Target, a DUF1826 domain-containing protein from Pseudomonas: MEASPNVLSSILEHDVNLAVWQRSLPSHIADFSALVLSLGQRLSDERVVDVHENTPVVLNDLLTGTQDLQGYEAFVADVTWLVEAFTCLVGARRLGLRLRVLQGAMCPRFHVDQVALRLLTTYAGTGSEWLSDPADADIPDRCHRLAEGDVALLKGENWSGNEGRGLVHRSPSATRESGRLLLSIDWLQ

Starting design, a 65-residue minibinder: MTKEEELKKVFFDNRRMSKMGGFEKELEKKFEEFLEKNKGKSAEELEREFIKFKIEVLKELFSQY

Co-folded model of the target and the binder:
């Protein structure tokens, strides 16, 4: 875990199943994210993004209904950069992007993803939990948490050579009453 | 196809590297330097060095963020 985005490239190492960029969100993005939660709505944006060599990534109308909130453009730029970084890491041509306002644990049990690589970041609210050792699932003090704003890359079962070695993680067991704004990016193709 | 040709295809099919800063000419030069530095290595050795090379290129690219 490091404070530089450079740490994300370590996911390419064979023995690395989790890479975490520890960051503090810029205040205008953090403020935007808090405003989105204050709307009290279950907002969701789920789409397939096709990446083309000669076309920049454009995320039109991301989180429709929030475009007039202060910080929207900075938020979209941040998500766009994360998509671009993700595709740069693995050469993705198609990815699944999901932004969701969540009120509770979506996946409360520890699990390993099937997709080869997933990016997770919580823009507002409690971050996802993960284990370095699956045997520690019943030991609360051995459970690790991603901080708000952290960018995590998680290898799943479909990563070549990673069968049975995918990262064990779950939705947080304790959440703020206001909910959480979660971004996930999946490598589809 | 030679191992060098295979790695060239893998490296340059990574579309996002070429987009994150107009990096195309530099990438071609970096790959040529990689091949020259590792001239004479076995396919297995070259593949191990390629992963290190890719990581270093990505670190440089992300440093511009």
């Amino acid at each position: 875990m490091e404070a530089s985005p450079n740490v994300l490239s370590s996911i390419l190492e064979h023995d690395v199943n989790l890479a975490v960029w520890q960051r503090s969100l810029p205040s205008h993005i953090a403020d935007f994210s808090a405003l989105v939660l204050s709307l009290g709505q279950r907002l969701s944006d789920e789409r397939v993004v096709d990446v083309h060599e000669n076309t920049p990534v454009v995320l039109n109308d991301l989180l429709t209904g929030t475009q007039d909130l202060q910080g929207y453009e900075a938020f979209v730029a941040d998500v766009t950069w994360l998509v671009e970084a993700f595709t740069c890491l693995v050469g993705a041509r198609r990815l699944g992007l999901r932004l969701r306002v969540l009120q509770g644990a979506m996946c409360p049990r520890f699990h390993v993803d099937q997709v080869a690589l997933r990016l997770l970041t919580t823009y507002a609210g409690t971050g996802s939990e993960w284990l370095s050792d699956p045997a520690d699932a019943d030991i609360p003090d051995r459970c690790h948490r991603l901080a708000e704003g952290d960018v995590a890359l998680l290898k799943g079962e479909n990563w070549s050579g990673n069968e049975g070695r995918g990262l064990v993680h779950r939705s947080p067991s304790a959440t703020r009453e206001s909910g959480r704004l979660l971004l996930s990016i999946d490598w589809l193709q | 196809m030679t191992k060098e040709e295979e790695l060239k295809k893998v490296f340059f099919d990574n579309r996002r590297m070429s987009k994150m800063g107009g990096f195309e000419k530099e990438l071609e030069k970096k790959f040529e330097e990689f091949l020259e530095k590792n001239k004479g290595k076995s396919a297995e050795e070259l593949e191990r060095e390629f992963i290190k090379f890719k990581i270093e290129v990505l670190k440089e690219l992300f440093s511009q963020y």

The site was a largely helical face of the target, flanked by loops and short stretches of strand. The binder's third helix lay against target residues Pro5, Asn6, Ser9, Leu12, Trp81, Ala85 and Leu89, while its first helix sat near the target's Glu84, Cys88 and the loop around Glu53. All the structures and outcomes below are computed predictions, and none was checked in the lab.

The first mutant changed lysine 19 to isoleucine, in the binder's first helix, and predicted affinity rose. Lys19 had only brushed the target's Glu53, Asn54 and Pro56. Ile19 instead settled against Trp81, Glu84, Ala85 and Cys88, a mostly nonpolar patch that probably suited a compact hydrocarbon better than a flexible, charged side chain. Although the binder's Phe62 lost touch with target Asn6, this became the current lead.

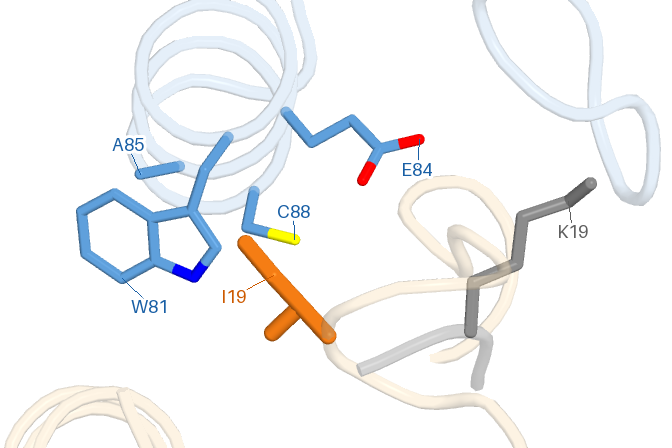
Lysine 19 to isoleucine beside Trp81, Glu84, Ala85 and Cys88, with the old binder laid onto the new pose (old side chain gray, new one orange, target residues blue). Throughout, dashed lines are the polar contacts of just the one model drawn; the description keeps to bonds found in a majority of the models.

Changing isoleucine 55 to alanine, in the third helix, made a far poorer predicted binder. Ile55 had rested on the target's Leu12 and Glu13, and the mutant could not be placed on the target reliably. A methyl group was presumably too short to cover Leu12, so Ile55 stayed.

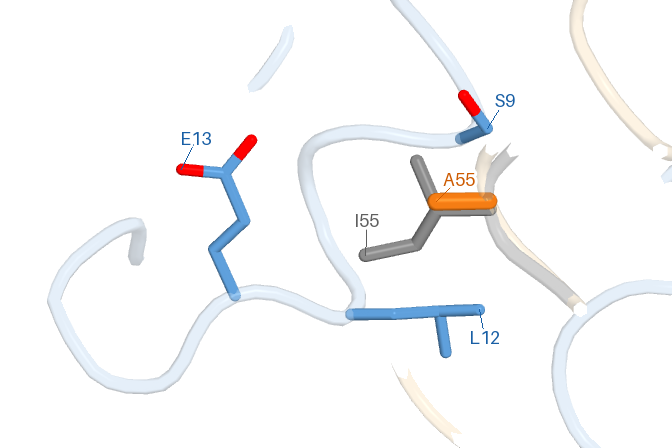
Isoleucine 55 to alanine, overlaid on the earlier design's pose, near target Ser9, Leu12 and Glu13.

With serine 18 to arginine, in the first helix, the design ranked lower. Ser18 had made a hydrogen bond to the target's Glu84. Arginine can pair with glutamate in principle, but no dependable binding position emerged, perhaps because so long a side chain did not fit where a small hydroxyl had. The mutation was dropped.

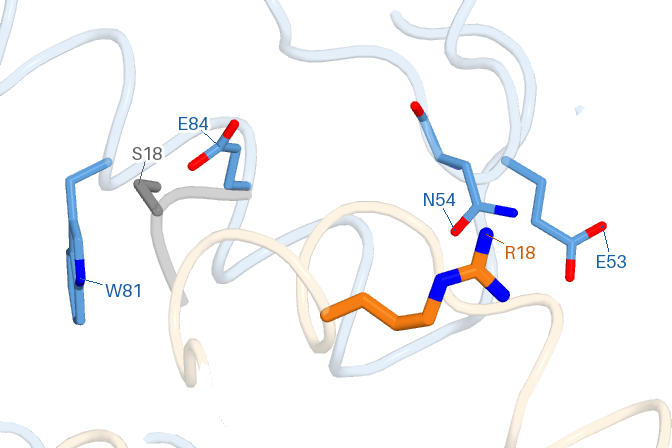
Serine 18 to arginine, overlaid on the earlier design's pose, with target Glu53, Asn54, Trp81 and Glu84.

Next came isoleucine 55 to arginine, for which predicted affinity fell sharply. Again the position of the binder was uncertain, so there was no evidence of a salt bridge to the nearby target Glu13. Together with the alanine result, this suggested that the position needed nonpolar bulk against Leu12, which neither a tiny residue nor a long charged one supplied.

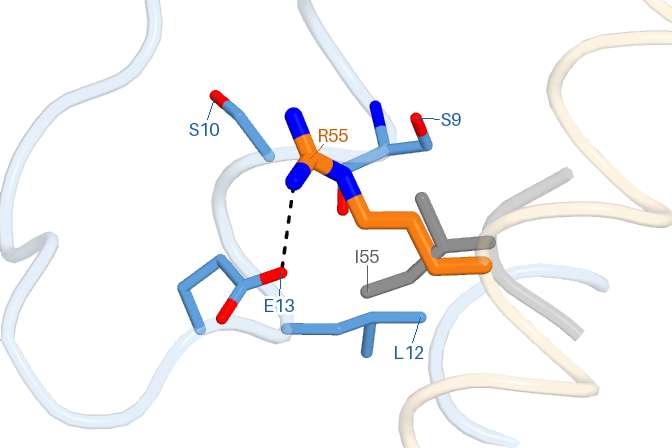
Isoleucine 55 to arginine beside target Ser9, Ser10, Leu12 and Glu13.

Mutating arginine 15 to tyrosine greatly reduced predicted binding. In the current lead this first-helix arginine only grazed the target's Glu53, yet the mutant had no trustworthy placement. Losing a positive charge near an acidic loop may have mattered, though so light a contact did not explain the size of the drop. Arg15 was kept.

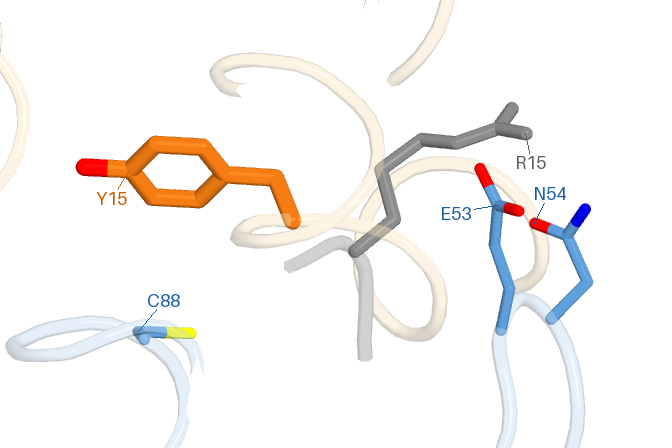
Arginine 15 to tyrosine, overlaid on the earlier design's pose, near target Glu53, Asn54 and Cys88.

The modelled interaction also got much weaker with phenylalanine 62 to leucine. Phe62, near the end of the third helix, had occupied a hydrophobic pocket lined by the target's Pro5, Leu8, Trp81, Ala85 and Leu89. With leucine the complex could not be modelled convincingly. The smaller, branched side chain likely could not span a pocket that suited a broad ring, and Phe62 remained.

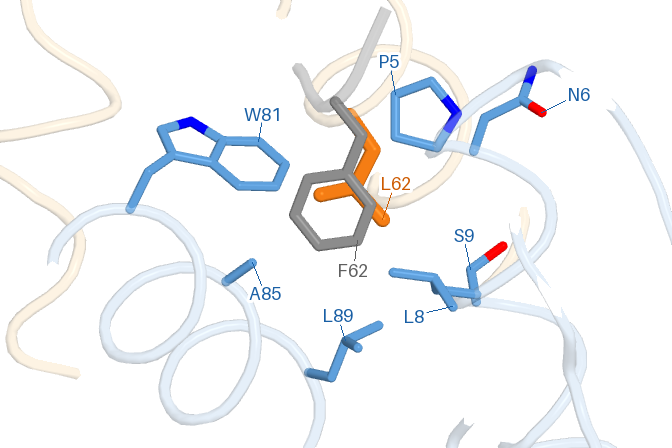
Phenylalanine 62 to leucine among target Pro5, Leu8, Trp81, Ala85 and Leu89.

Phenylalanine 11 to tyrosine, in the first helix, gave a far better predicted binder. Phe11 had made no consistent contact with the target, and Tyr11 only skimmed Glu53, so its own contacts did not account for the gain. The binder as a whole shifted, however. Its Phe12 came to lie against target Glu53 and Arg93, Arg15 closed in on Glu53, and Ile19 left Trp81, Glu84 and Ala85. The added hydroxyl seemed to act indirectly, favoring a placement with more of the first helix along the Glu53 loop. This mutant, carrying Tyr11 and Ile19, took over as the current lead.

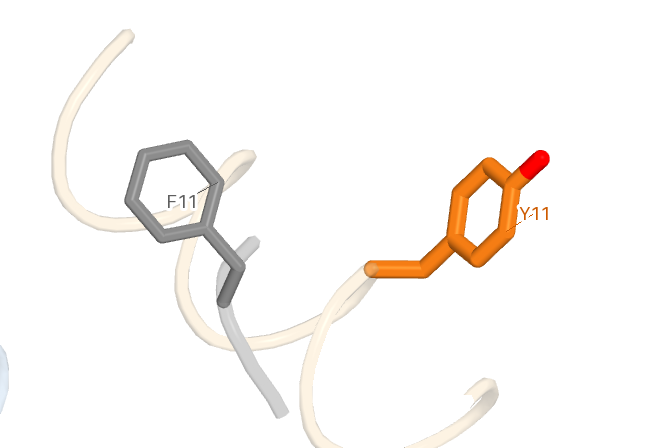
Phenylalanine 11 to tyrosine, with the old binder laid onto the new pose and no target residue near enough to draw.

On that background, isoleucine 19 to threonine ranked far lower. In its new location Ile19 leaned on the target's Asn54 and Pro56, whereas Thr19 had only a faint contact with Glu53. The binder's Phe12 also came away from Glu53 and Arg93, and Arg15 lost a hydrogen bond to Asn54. A new salt bridge from binder Asp13 to target Arg93, and contact between binder Leu58 and target Ser9, did not compensate. Since isoleucine had outdone both lysine and threonine, nonpolar bulk appeared to be what counted here, and it was retained.

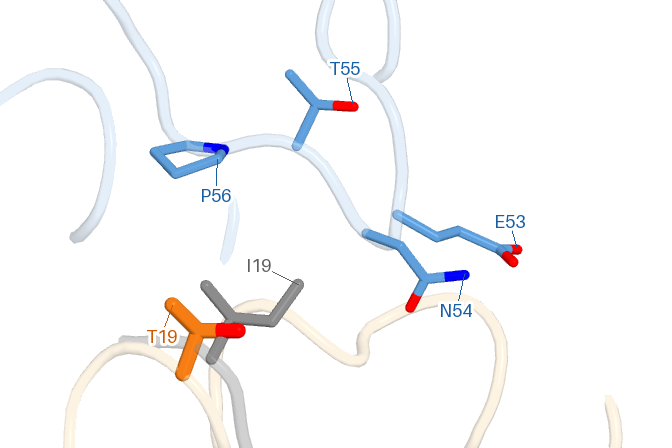
Isoleucine 19 to threonine beside target Glu53, Asn54, Thr55 and Pro56.

Predicted binding was much reduced by tyrosine 65 to phenylalanine, at the binder's C-terminus. Tyr65 had nestled against the target's Trp21 and Trp81 while hydrogen bonding to Arg23 and Asp78. Phe65 kept only the Trp81 contact. The hydroxyl probably both satisfied the polar groups and held the ring where it could reach Trp21. The current lead kept its tyrosine.

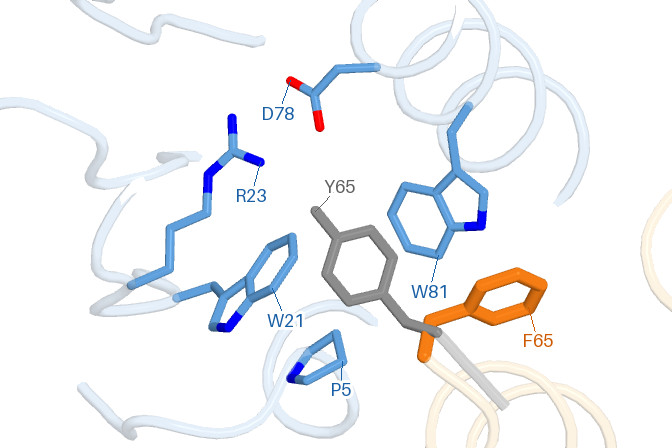
Tyrosine 65 to phenylalanine with target Trp21, Arg23, Asp78 and Trp81.

Phenylalanine 62 to leucine was then tried on the current lead, and predicted affinity again fell steeply. This time the contacts could be compared. Leu62 still touched the target's Pro5, Asn6 and Trp81, but did not reach Leu8, Ala85 or Leu89 as the ring had. That supported the idea that leucine left the pocket underfilled, and the mutation was discarded again.

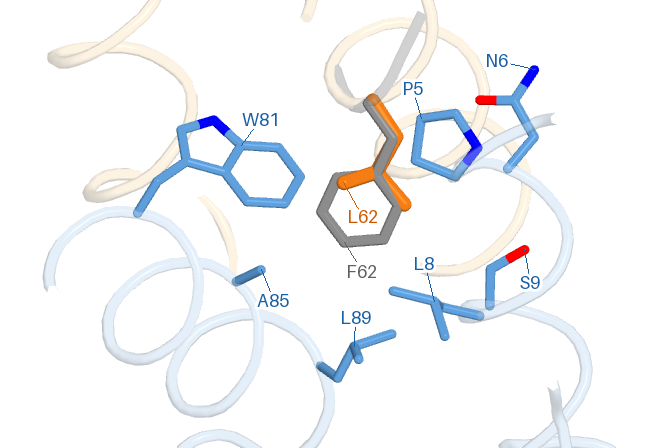
Phenylalanine 62 to leucine in the Tyr11 design, surrounded by target Pro5, Asn6, Leu8, Trp81, Ala85 and Leu89.

The mutant with arginine 16 to tryptophan was a much poorer predicted binder. From the first helix, Arg16 had run alongside the target's Val51 and Glu53, hydrogen bonded to the backbone of His52 and Thr55, and formed a salt bridge with Glu84. The tryptophan version found no reliable fit. A rigid, neutral indole could hardly reproduce that polar network and may also have crowded the loop, so Arg16 stayed.

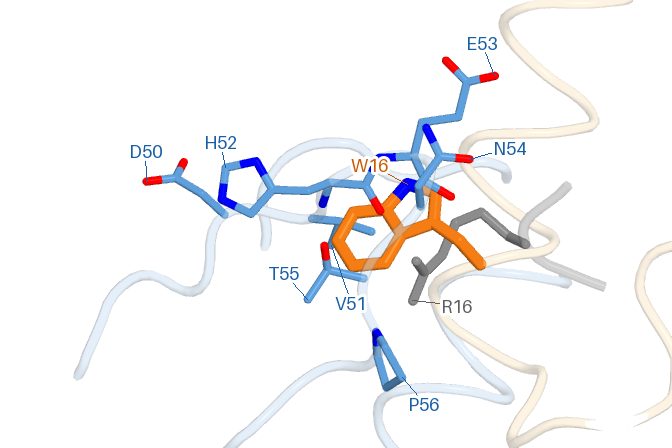
Arginine 16 to tryptophan, overlaid on the earlier design's pose, along the target segment from Asp50 to Pro56.

One helical turn away, phenylalanine 12 to arginine improved predicted binding. Arg12 preserved the contacts Phe12 had made with target Glu53 and Arg93, and added hydrogen bonds to the backbone of Val51 and Gly91. Backbone carbonyls are good partners for a guanidinium group, and those bonds apparently outweighed both the like charge of nearby Arg93 and the loss of the bond between binder Tyr65 and target Arg23. Arg12 joined Tyr11 and Ile19 in the current lead.

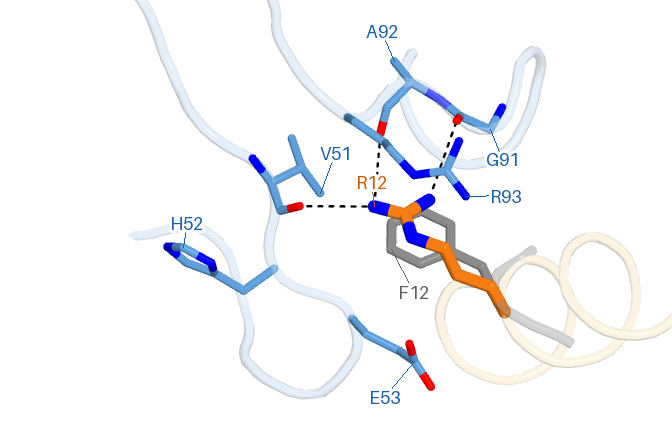
Phenylalanine 12 to arginine with target Val51, Glu53, Gly91 and Arg93.

With leucine 58 to valine, in the third helix, the modelled interaction got far weaker. Leu58 had covered the target's Cys88 and Leu89; the shorter valine touched Ser9 and Leu89 but missed Cys88. The first helix changed too, with Arg12 losing its bond to target Val51, Arg15 leaving Glu53 and Ile19 leaving Pro56. New contacts from binder Asp13 to Gly91 and Arg93, and from binder Met17 to Glu84, did not make up for it. Leucine's reach may have helped seat both helices, and it was kept.

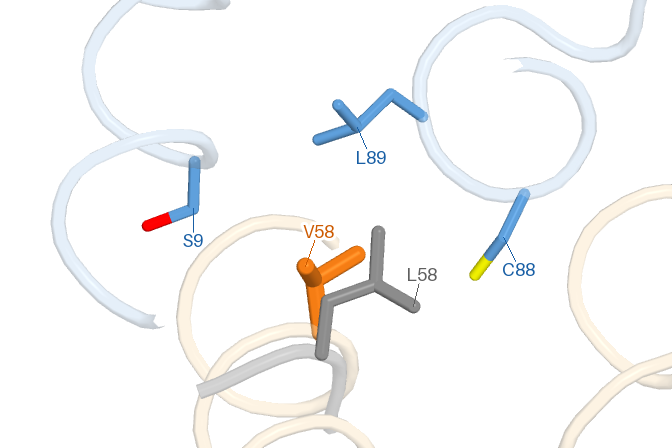
Leucine 58 to valine next to target Ser9, Cys88 and Leu89.

Predicted affinity dropped a long way with arginine 16 to alanine. The backbone hydrogen bonds and the Glu84 salt bridge disappeared, leaving only a glancing contact with target Cys88. The binder's Arg12, Arg15 and Ile19 also lost their holds on Val51, Glu53 and Pro56, respectively. This suggested that Arg16 anchored its neighbors against the loop, and the current lead stood.

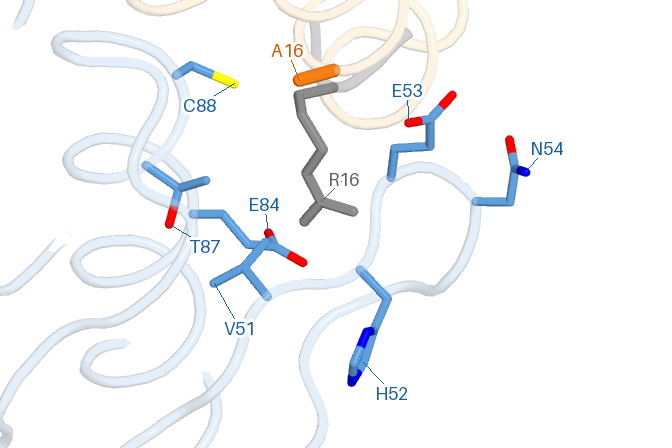
Arginine 16 to alanine near target Val51, His52, Glu53, Glu84 and Cys88.

Arginine 16 to lysine ranked much lower as well. Lys16 kept the contacts with target Val51 and Glu53 and the backbone bonds to His52 and Thr55, and it also touched Thr87 and Cys88, but the Glu84 salt bridge was gone. Elsewhere, binder Arg12 gained a salt bridge to Glu53, while binder Lys54 lost its bond to the Cys88 backbone. Positive charge alone was not enough. Of the residues tried, probably only arginine had the reach and the spread of donors to engage the loop and Glu84 together, so it was retained.

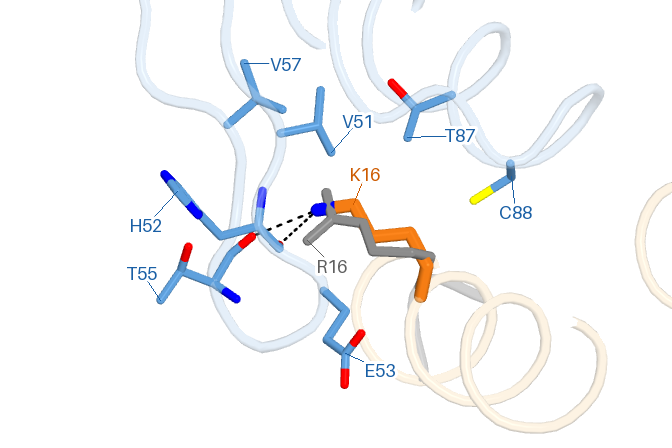
Arginine 16 to lysine with target Val51, His52, Glu53, Thr55, Thr87 and Cys88.

Changing lysine 54 to leucine, in the binder's third helix, strongly reduced predicted binding. Both side chains lay against target Leu12, but only lysine could hydrogen bond to the backbone of Cys88 and Leu89. Those residues sit at the end of a target helix, where exposed carbonyls welcome a positive group, so the amine likely served as a cap. Binder Arg12 also lost its Val51 bond and Arg15 left Glu53. Relief of the like-charge pairing with Arg93, and new contacts from binder Asp13 and Asn14, were not enough to offset this, and the mutation was not kept.

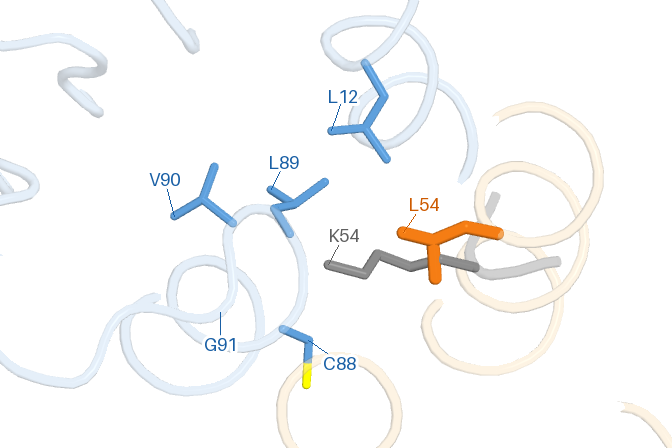
Lysine 54 to leucine beside target Leu12, Cys88, Leu89, Val90 and Gly91.

The best design overall combined lysine 19 to isoleucine, phenylalanine 11 to tyrosine and phenylalanine 12 to arginine. It ranked far higher than the starting design, and its interface was modelled with confidence.

Final sequence: MTKEEELKKVYRDNRRMSIMGGFEKELEKKFEEFLEKNKGKSAEELEREFIKFKIEVLKELFSQY

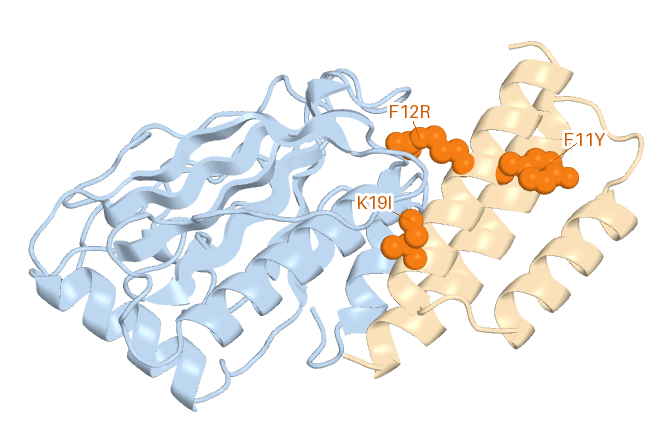
The whole final complex, with the target pale blue, the binder pale orange and the side chains that differ from the start as orange spheres.

On the target's helical face, the predictions favored full-sized hydrophobic residues: Phe62 in the pocket between Pro5, Leu8, Trp81, Ala85 and Leu89, Leu58 over Cys88 and Leu89, and Ile55 on Leu12. In the final design the binder's Met20, which was never varied, covered the Trp81 to Cys88 patch, while Ile19 supplied nonpolar bulk against Asn54, Thr55 and Pro56.

Around those contacts, the predictions favored well-placed hydrogen bond donors, many aimed at the target's backbone. Arg16 linked the His52 and Thr55 backbone to Glu84, Arg12 reached Val51 and Gly91, Arg15 paired with Glu53, Lys54 met the helix end at Cys88 and Leu89, and Tyr65 bonded to Asp78. Tyrosine was preferred at position 11, apparently for its effect on how the binder sat. The changes to avoid were shrinking the hydrophobic anchors, putting arginine at 18 or 55, and replacing those donors, even with close relatives such as lysine for Arg16 or phenylalanine for Tyr65.